# Nanobody variants against endoribonuclease YbeY

The target was endoribonuclease YbeY from Verrucomicrobiota.

Target sequence: MSQIQLEINNRYKQLLDPESATVTLFTAIEASGHFPIQSGELSIVFVGDPEIGQIHDDFMDDPSPTDVITFPADPEMDFAGEIIVSVDHAIRKSKELDLPLTRELSLYLVHGWLHLAGYDDLNEADRAEMRKAEQIALDLIDAHGAPVDFKLA

Starting nanobody, numbered sequentially along the chain: EVQLVESGGGLVQAGGSLRLFCAASGFTFTDHVMAWLRQAPGKRREWVAYIKTRGRPKYADSVRDRFTISRDNAKNTVSLQMNSLKPEDTAIYFCAALKIYESLGGPMGFIEIHWGQGTQVTVSS

Folding the sequences together gives this model.
């Protein structure tokens, strides 16, 4: 069985202690066995719009903020990948959709994990499969029993 | 088939210079950010420098003013001029090509990375 070591870096001051929620979320997904990823360190970074916008600009010449950027595994370095999420983006989107912040942040983290598991969303058919896998993963997290809760100060 | 082939590594005394080259093929070079990363023994691979197709280069603080990244889009090459080398610059240096893909349903992105095999740089005291 692959083993994932989570490294969580919270650079978003108003996000309160996200480590427990993040560990619970990915433990549930990993324990399910539905979406295996490369073993090693999985880096999770919570940022704001300015930082994720800088990353976006570096690759697309577009400084507009985005919600999540996923860097792939490097098996030669015992590295499972990196998932960078914008908390600013999640706050705006959750208000826009009238959904809890936890649901939106969980979706971004799940989406990143699914890319690492080999899912893609570059065309309509692949996007449909990604959306199904997202719902399965979110349902697995809800059924796990331990709460996932992302809170702002 | 994507290929990135590094050259120019070797042994050099502290204070010396080396120039690394990377030849790329098998993909649309101008669609990619090109980068040099390095991995010292026992450490995680770290970014050294990267360069957008049309943007200014960017550097890690530890190499700013000593290293220069450049690219030649006509020849599909990227290079790293390394001056004033220090023993802590000792590492395997990797060329990488990076492209972000965005979701059709929103701006969710993932980055595809292609790696070269690496070239050893050793800086003696």
């Amino acid at each position: 069985m692959s083993q994932i070591q989570l490294e969580i870096n919270n650079r978003y001051k108003q996000l309160l202690d996200p480590e427990s929620a993040t560990v619970t979320l990915f433990t549930a997904i990993e324990a399910s066995g539905h979406f295996p990823i490369q073993s090693g360190e999985l880096s999770i970074v919570f940022v704001g719009d300015p930082e994720i916008g800088q990353i976006h600009d570096d690759f697309m010449d577009d400084p507009s903020p985005t919600d999540v950027i996923t860097f792939p595994a490097d098996p030669e370095m015992d590295f499972a990948g990196e998932i960078i999420v914008s908390v600013d983006h999640a706050i705006r989107k959750s208000k826009e959709l009238d959904l809890p912040l936890t649901r939106e942040l969980s979706l971004y983290l799940v989406h990143g994990w699914l890319h690492l598991a080999g899912y893609d969303d570059l065309n309509e058919a692949d996007r449909a499969e990604m959306r199904k896998a997202e719902q399965i993963a979110l349902d697995l997290i809800d059924a796990h029993g331990a709460p996932v809760d992302f809170k702002l100060a | 088939e994507v290929q990135l082939v590094e050259s120019g590594g070797g042994l050099v005394q502290a204070g010396g210079s080396l120039r690394l080259f990377c030849a790329a093929s098998g993909f649309t070079f101008t669609d990619h950010v090109m980068a040099w990363l390095r991995q010292a023994p026992g450490k995680r691979r770290e970014w050294v420098a990267y360069i957008k197709t049309r943007g200014r280069p960017k550097y890690a603080d530890s190499v700013r003013d000593r290293f220069t990244i450049s690219r030649d889009n006509a020849k599909n090459t990227v290079s790293l001029q390394m001056n004033s080398l220090k023993p802590e610059d000792t590492a395997i240096y990797f060329c990488a090509a990076l492209k972000i893909y965005e979701s059709l349903g929103g701006p969710m992105g993932f980055i595809e990375i292609h790696w070269g095999q690496g070239t050893q740089v050793t800086v003696s005291s």

All structures and outcomes here were computed predictions, untested by experiment.

## CDR3 and the target strand

The first variant changed binder lysine 58 to histidine, glycine 109 to aspartate and phenylalanine 110 to glutamate. On the target, the lysine had paired with Asp58, the glycine had made backbone hydrogen bonds with Val68 and Thr70, and the phenylalanine had touched His115, Asp120 and Leu122. Carrying these changes, the binder was impaired in predicted binding, so the start remained the template, the design to build on. No reliable pose emerged, perhaps because the added acids repelled an already acidic surface.

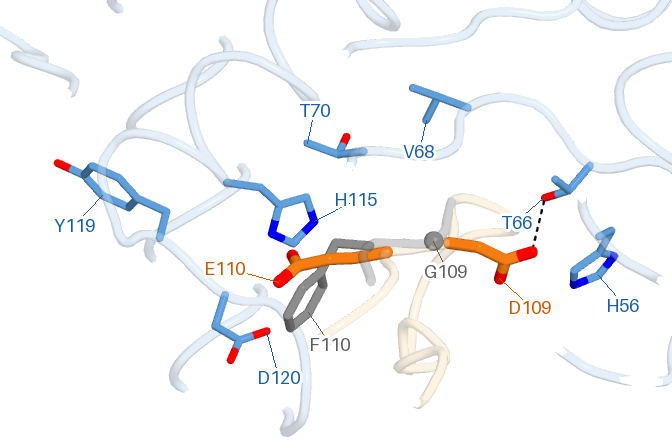
Phenylalanine 110 to glutamate and glycine 109 to aspartate (old side chains gray, new orange), with target Val68, Thr70, His115 and Asp120 (blue). Throughout, dashed lines are the polar contacts of just the one model drawn; a bond that most other predictions lack is treated as absent in the text.

Next came methionine 108 to serine and glycine 109 to leucine. The methionine had rested against target Asp67, Val68, Tyr108 and His111, while the glycine offered only backbone bonds. This variant looked like a far better binder in the prediction and became the template. Ser108 hydrogen-bonded to target His111, and Leu109 kept the backbone bonds while reaching target His56, Met60, Thr66 and Ile69. Filling that space between helix and strand plausibly helped, though neither change was tested alone.

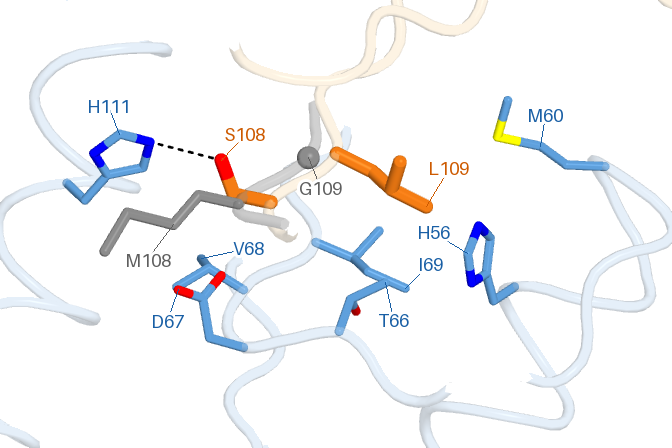
Methionine 108 to serine and glycine 109 to leucine, with target His56, Met60, Ile69 and His111.

Isoleucine 100 to tryptophan, serine 108 to tryptophan and isoleucine 111 to tyrosine followed. Ile100 had touched target Phe59 and Met60, Ser108 target Val68 and His111, and Ile111 target Phe71 and Pro72. The predicted result was a large setback. The binder found no dependable placement, possibly because three bulky rings overcrowded the interface.

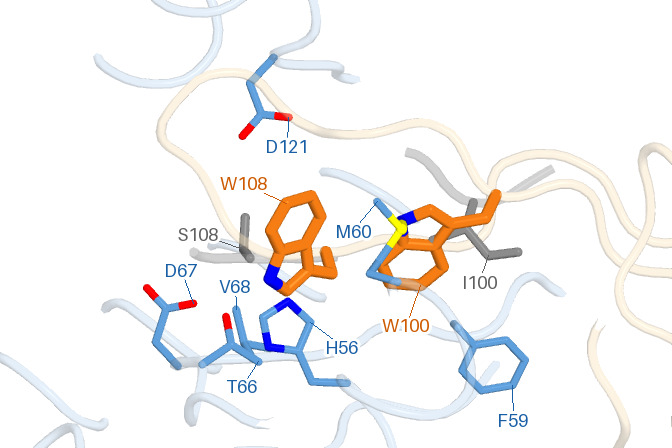
Serine 108 and isoleucine 100 to tryptophan, with target Phe59, Met60, Asp67 and Val68.

Another variant combined tyrosine 101 to leucine, leucine 104 to tryptophan and, again, isoleucine 111 to tyrosine. Tyr101 had touched target Leu122, while Leu104 had bonded to the backbone of target Asp121 and lain against Asn123, Glu124 and Arg127. Predicted binding went down sharply, leaving no trustworthy pose. Tyr111, shared with the previous variant, was a suspect, but was never isolated.

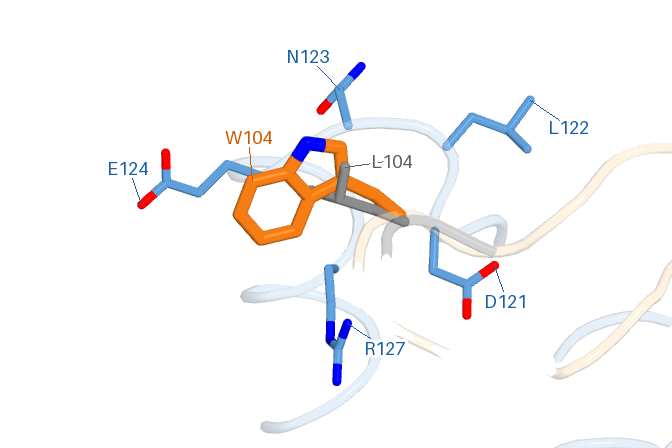
Leucine 104 to tryptophan, with target Asp121, Asn123, Glu124 and Arg127.

## Aspartates and the patch around target Phe59

Arginine 54 to asparagine came with proline 107 to serine and phenylalanine 110 to arginine. Arg54 had lacked a steady partner, Pro107 had touched target Asp67, and Phe110 target His115. Modelled binding got better, and all three changes entered the template. Asn54 hydrogen-bonded to target Asp61, Ser107 bonded to target Asp67 through backbone and side chain, and Arg110 stayed against target His115 while forming a salt bridge with Asp120. Giving three aspartates polar partners was the likely benefit.

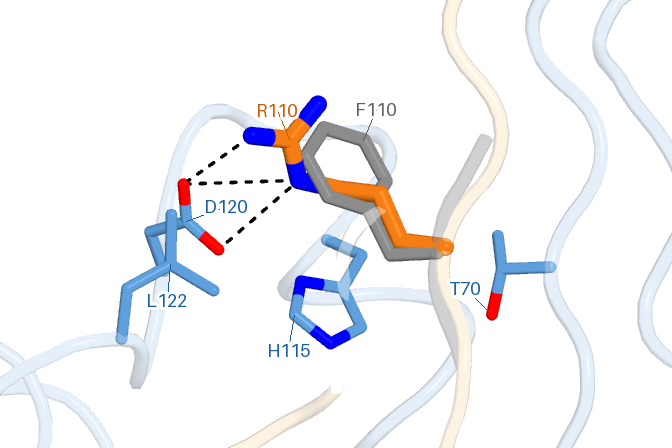
Phenylalanine 110 to arginine, with target His115, Asp120 and Leu122.

The next changes were isoleucine 100 to leucine, glycine 106 to lysine and isoleucine 111 to leucine. The isoleucines had covered target Phe59, Met60, Phe71 and Pro72, and the glycine had no lasting contact. With these applied, the hold on the target was expected to weaken. Both leucines kept the packing and Lys106 found no partner, but hydrogen bonds from binder Lys52 to target Asp57 and binder Ser107 to target Asp67 were lost. Altered branching may have shifted the fit.

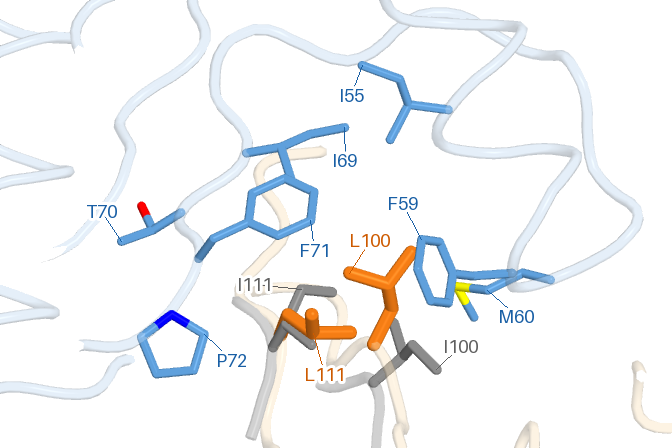
Isoleucines 111 and 100 to leucine, with target Phe59, Met60, Phe71 and Pro72.

Arginine 56 to histidine, leucine 98 to methionine and leucine 109 to tryptophan were tried together. Arg56 had paired with target Asp61, Leu98 had touched target Phe59, and Leu109 had sat among target His56, Met60, Thr66 and Ile69. Relative to the template, predicted binding was impaired. His56 of the binder lost the salt bridge, Met98 kept its contact, and Trp109 exchanged target Met60 for Ile55 and Phe59. The missing charge or the oversized ring could have been responsible.

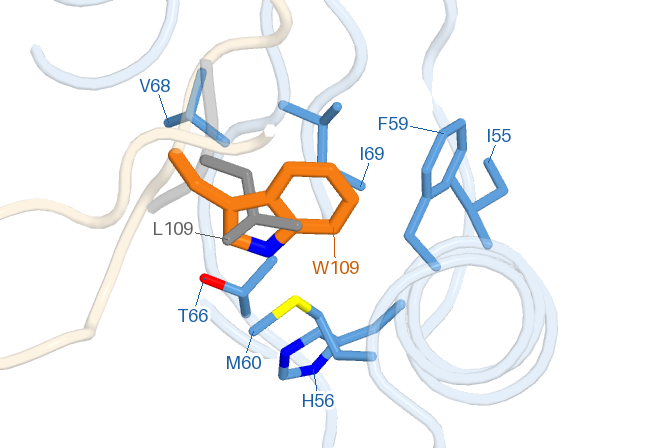
Leucine 109 to tryptophan, with target Ile55, His56, Phe59 and Ile69.

Then came lysine 58 to alanine, glutamate 102 to asparagine and leucine 109 to isoleucine. Lys58 had paired with target Asp58, Glu102 had lain near the like-charged target Asp62, and Leu109 had spanned helix and strand. The modelled variant looked like a worse binder than the template. Ala58 lost contact, Asn102 only grazed the target, and Ile109 kept its backbone bonds but packed against target Ile69 alone. These losses probably outweighed any relief from charge repulsion.

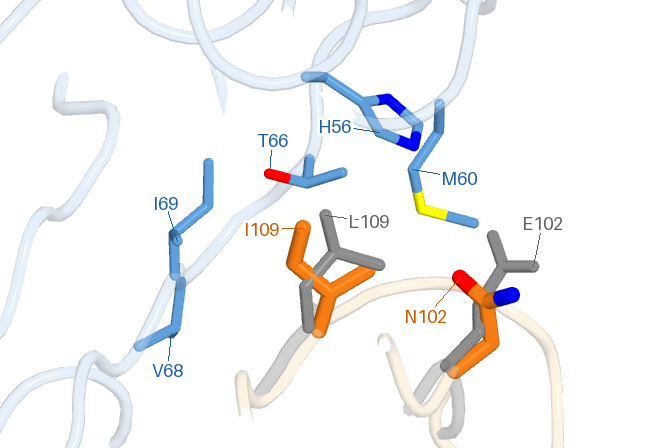
Leucine 109 to isoleucine and glutamate 102 to asparagine, with target His56, Met60 and Ile69.

Tyrosine 101 to tryptophan, isoleucine 111 to tryptophan and isoleucine 113 to leucine altered residues that had touched target Leu122, Phe71 and Pro72. The computed outcome was a large setback. Without a credible pose, contacts could not explain it, although it fitted the idea that binder position 111 lacked room for a ring.

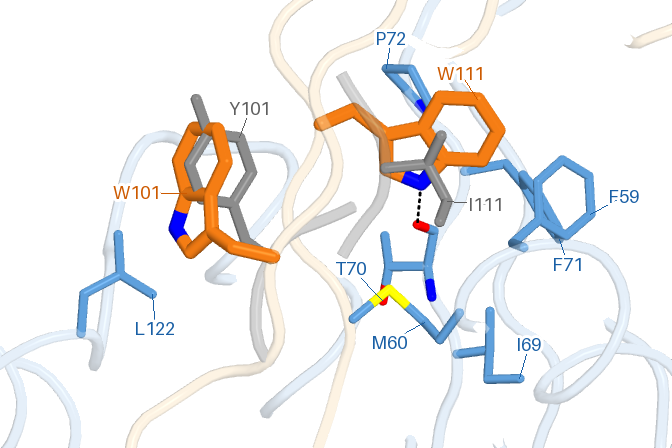
Isoleucine 111 and tyrosine 101 to tryptophan, with target Phe71, Pro72 and Leu122.

Arginine 56 to proline accompanied leucine 98 to lysine and serine 107 to proline. The old residues had engaged target Asp61, Phe59 and Asp67, respectively. Predicted binding went down. Pro56 lost the salt bridge, binder Asn54 also released target Asp61, and Pro107 touched target Asp67 without bonding. Lys98 still met target Phe59. Proline cannot donate hydrogen bonds, which probably made it a poor partner for these aspartates.

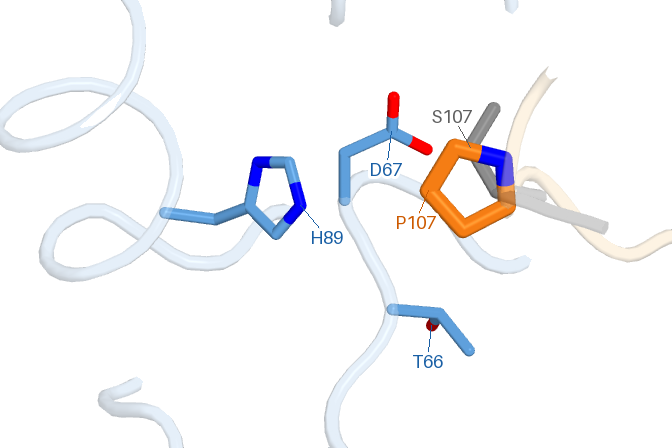
Serine 107 to proline, with target Thr66 and Asp67.

## CDR2, CDR3 and the helix around target Asp58

The next variant carried lysine 52 to asparagine, glutamate 102 to arginine and isoleucine 113 to methionine. Lys52 had bonded to the backbone of target Asp57 and Asp58 and paired with Asp61. Glu102 had faced target Asp62, and Ile113 had touched target Pro72. Predicted binding got better, making this the template. Asn52 hydrogen-bonded to target Asp58 and Asp61 and touched Phe59. Arg102 formed a salt bridge with target Asp62, bonded to His56 and lay against Met60, while Met113 kept the old contact. A closer CDR2 fit or the charge reversal may have contributed.

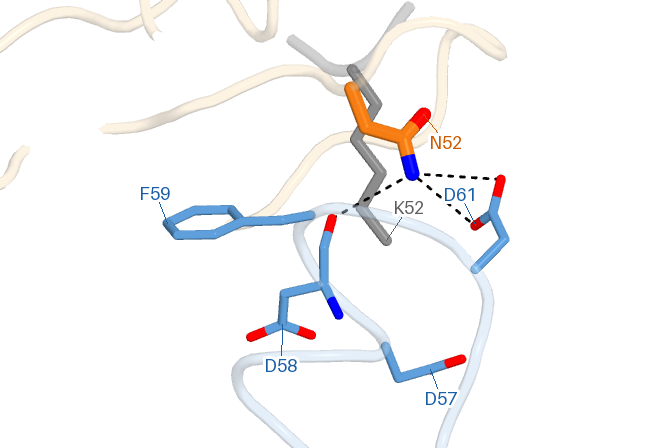
Lysine 52 to asparagine, with target Asp57, Asp58, Phe59 and Asp61.

Valine 33 to phenylalanine, in CDR1, was paired with lysine 58 to tyrosine. The valine had touched target Phe59, and the lysine target Asp58. With both applied, binding was expected to weaken greatly. Phe33 still met target Phe59, but Tyr58 made only glancing contact, and binder Tyr50 and Asn52 lost their hydrogen bonds to target Asp58. Disruption of that polar network was the likely cause.

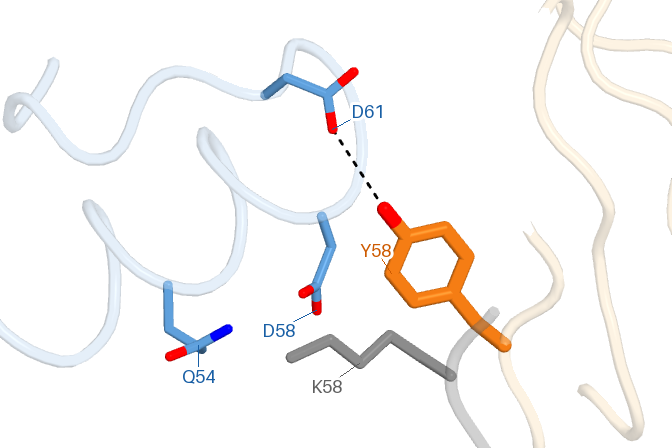
Lysine 58 to tyrosine, with target Gln54, Asp58 and Asp61.

Arginine 102 to glutamate, serine 107 to threonine and methionine 113 to isoleucine came next. The arginine had engaged target His56, Met60 and Asp62, the serine target Asp67, and the methionine target Pro72. Predicted binding was essentially unchanged, and the template stayed. Thr107 and Ile113 preserved their contacts, while Glu102 again faced a like charge. This suggested that the previous gain owed more to Asn52 than to Arg102, although Thr107 could have masked a loss.

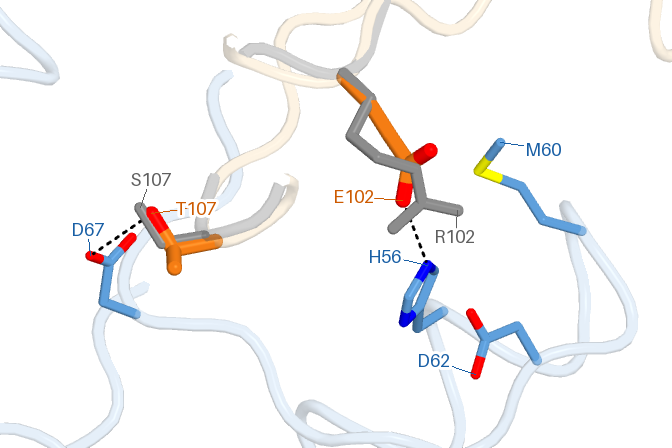
Arginine 102 to glutamate and serine 107 to threonine, with target His56, Asp62 and Asp67.

Asparagine 52 to arginine and lysine 58 to proline replaced residues that together had contacted target Asp58, Phe59 and Asp61. In the prediction, this looked like a far worse binder than the template. Arg52 formed a salt bridge with target Asp61, but binder Arg56 lost its own, and Pro58 scarcely reached target Asp58. Losing Lys58 was again a plausible cause, perhaps compounded by competition between the arginines.

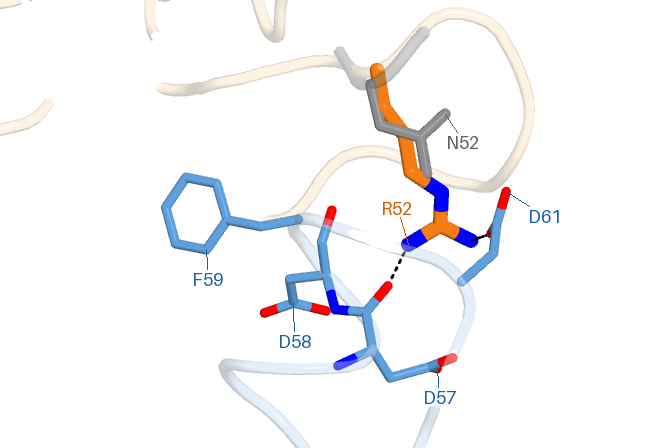
Asparagine 52 to arginine, with target Asp57, Asp58 and Asp61.

Tyrosine 50 to leucine was combined with serine 103 to methionine and isoleucine 111 to arginine. Tyr50 had bonded to target Asp58 and touched Phe59, Ser103 had brushed target Asp121, and Ile111 had nestled among target Phe59, Ile69, Phe71 and Pro72. The prediction was a large setback, with no convincing pose. Placing a charge among those nonpolar residues may have been costly, as may removing the tyrosine hydroxyl.

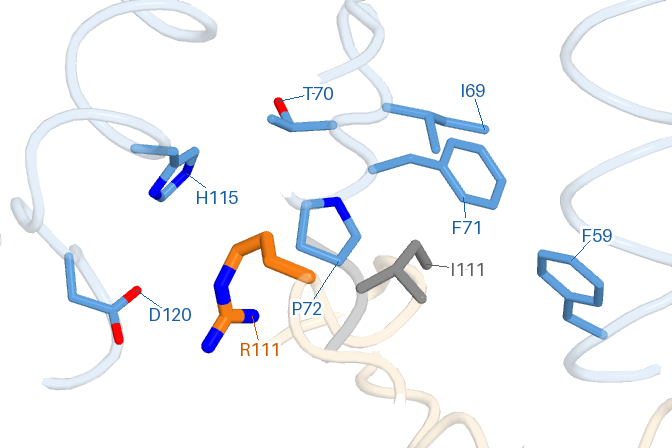
Isoleucine 111 to arginine, overlaid on the template's pose, with target Phe59, Ile69, Phe71 and Pro72.

## The whole interface

The best design carried Asn52, Asn54, Arg102, Ser107, Ser108, Leu109, Arg110 and Met113, and was predicted to bind far better than the start.

Final sequence: EVQLVESGGGLVQAGGSLRLFCAASGFTFTDHVMAWLRQAPGKRREWVAYINTNGRPKYADSVRDRFTISRDNAKNTVSLQMNSLKPEDTAIYFCAALKIYRSLGGSSLRIEMHWGQGTQVTVSS

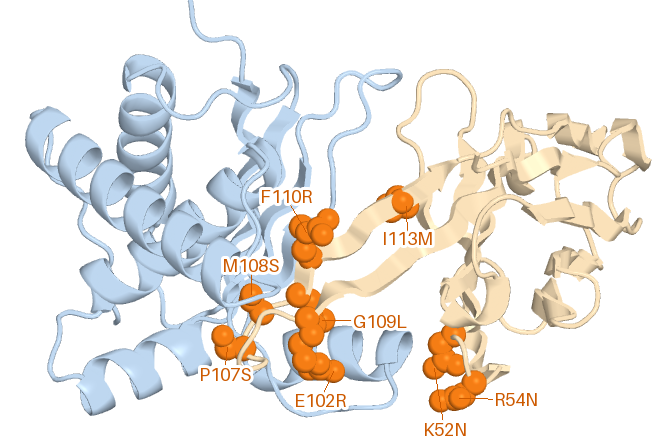
The final complex, with the target pale blue, the binder pale orange and side chains differing from the start as orange spheres.

The predictions favored a CDR3 whose backbone paired with target Asp67, Val68 and Thr70. Along it, the binder did best with small hydroxyl-bearing residues at 107 and 108, leucine at 109, arginine at 110 and isoleucine at 111. In CDR2, they favored Tyr50, Asn52, Asn54, Arg56 and Lys58, which offered hydrogen bonds and positive charge to target Asp57, Asp58 and Asp61. Binder positions 102 and 113 appeared more tolerant.

Although changes always came in groups, the predictions argued against replacing binder Lys58 or Arg56, against rings or charge at 111, against acids at 109 and 110, and against prolines where the target's aspartates needed hydrogen-bond donors.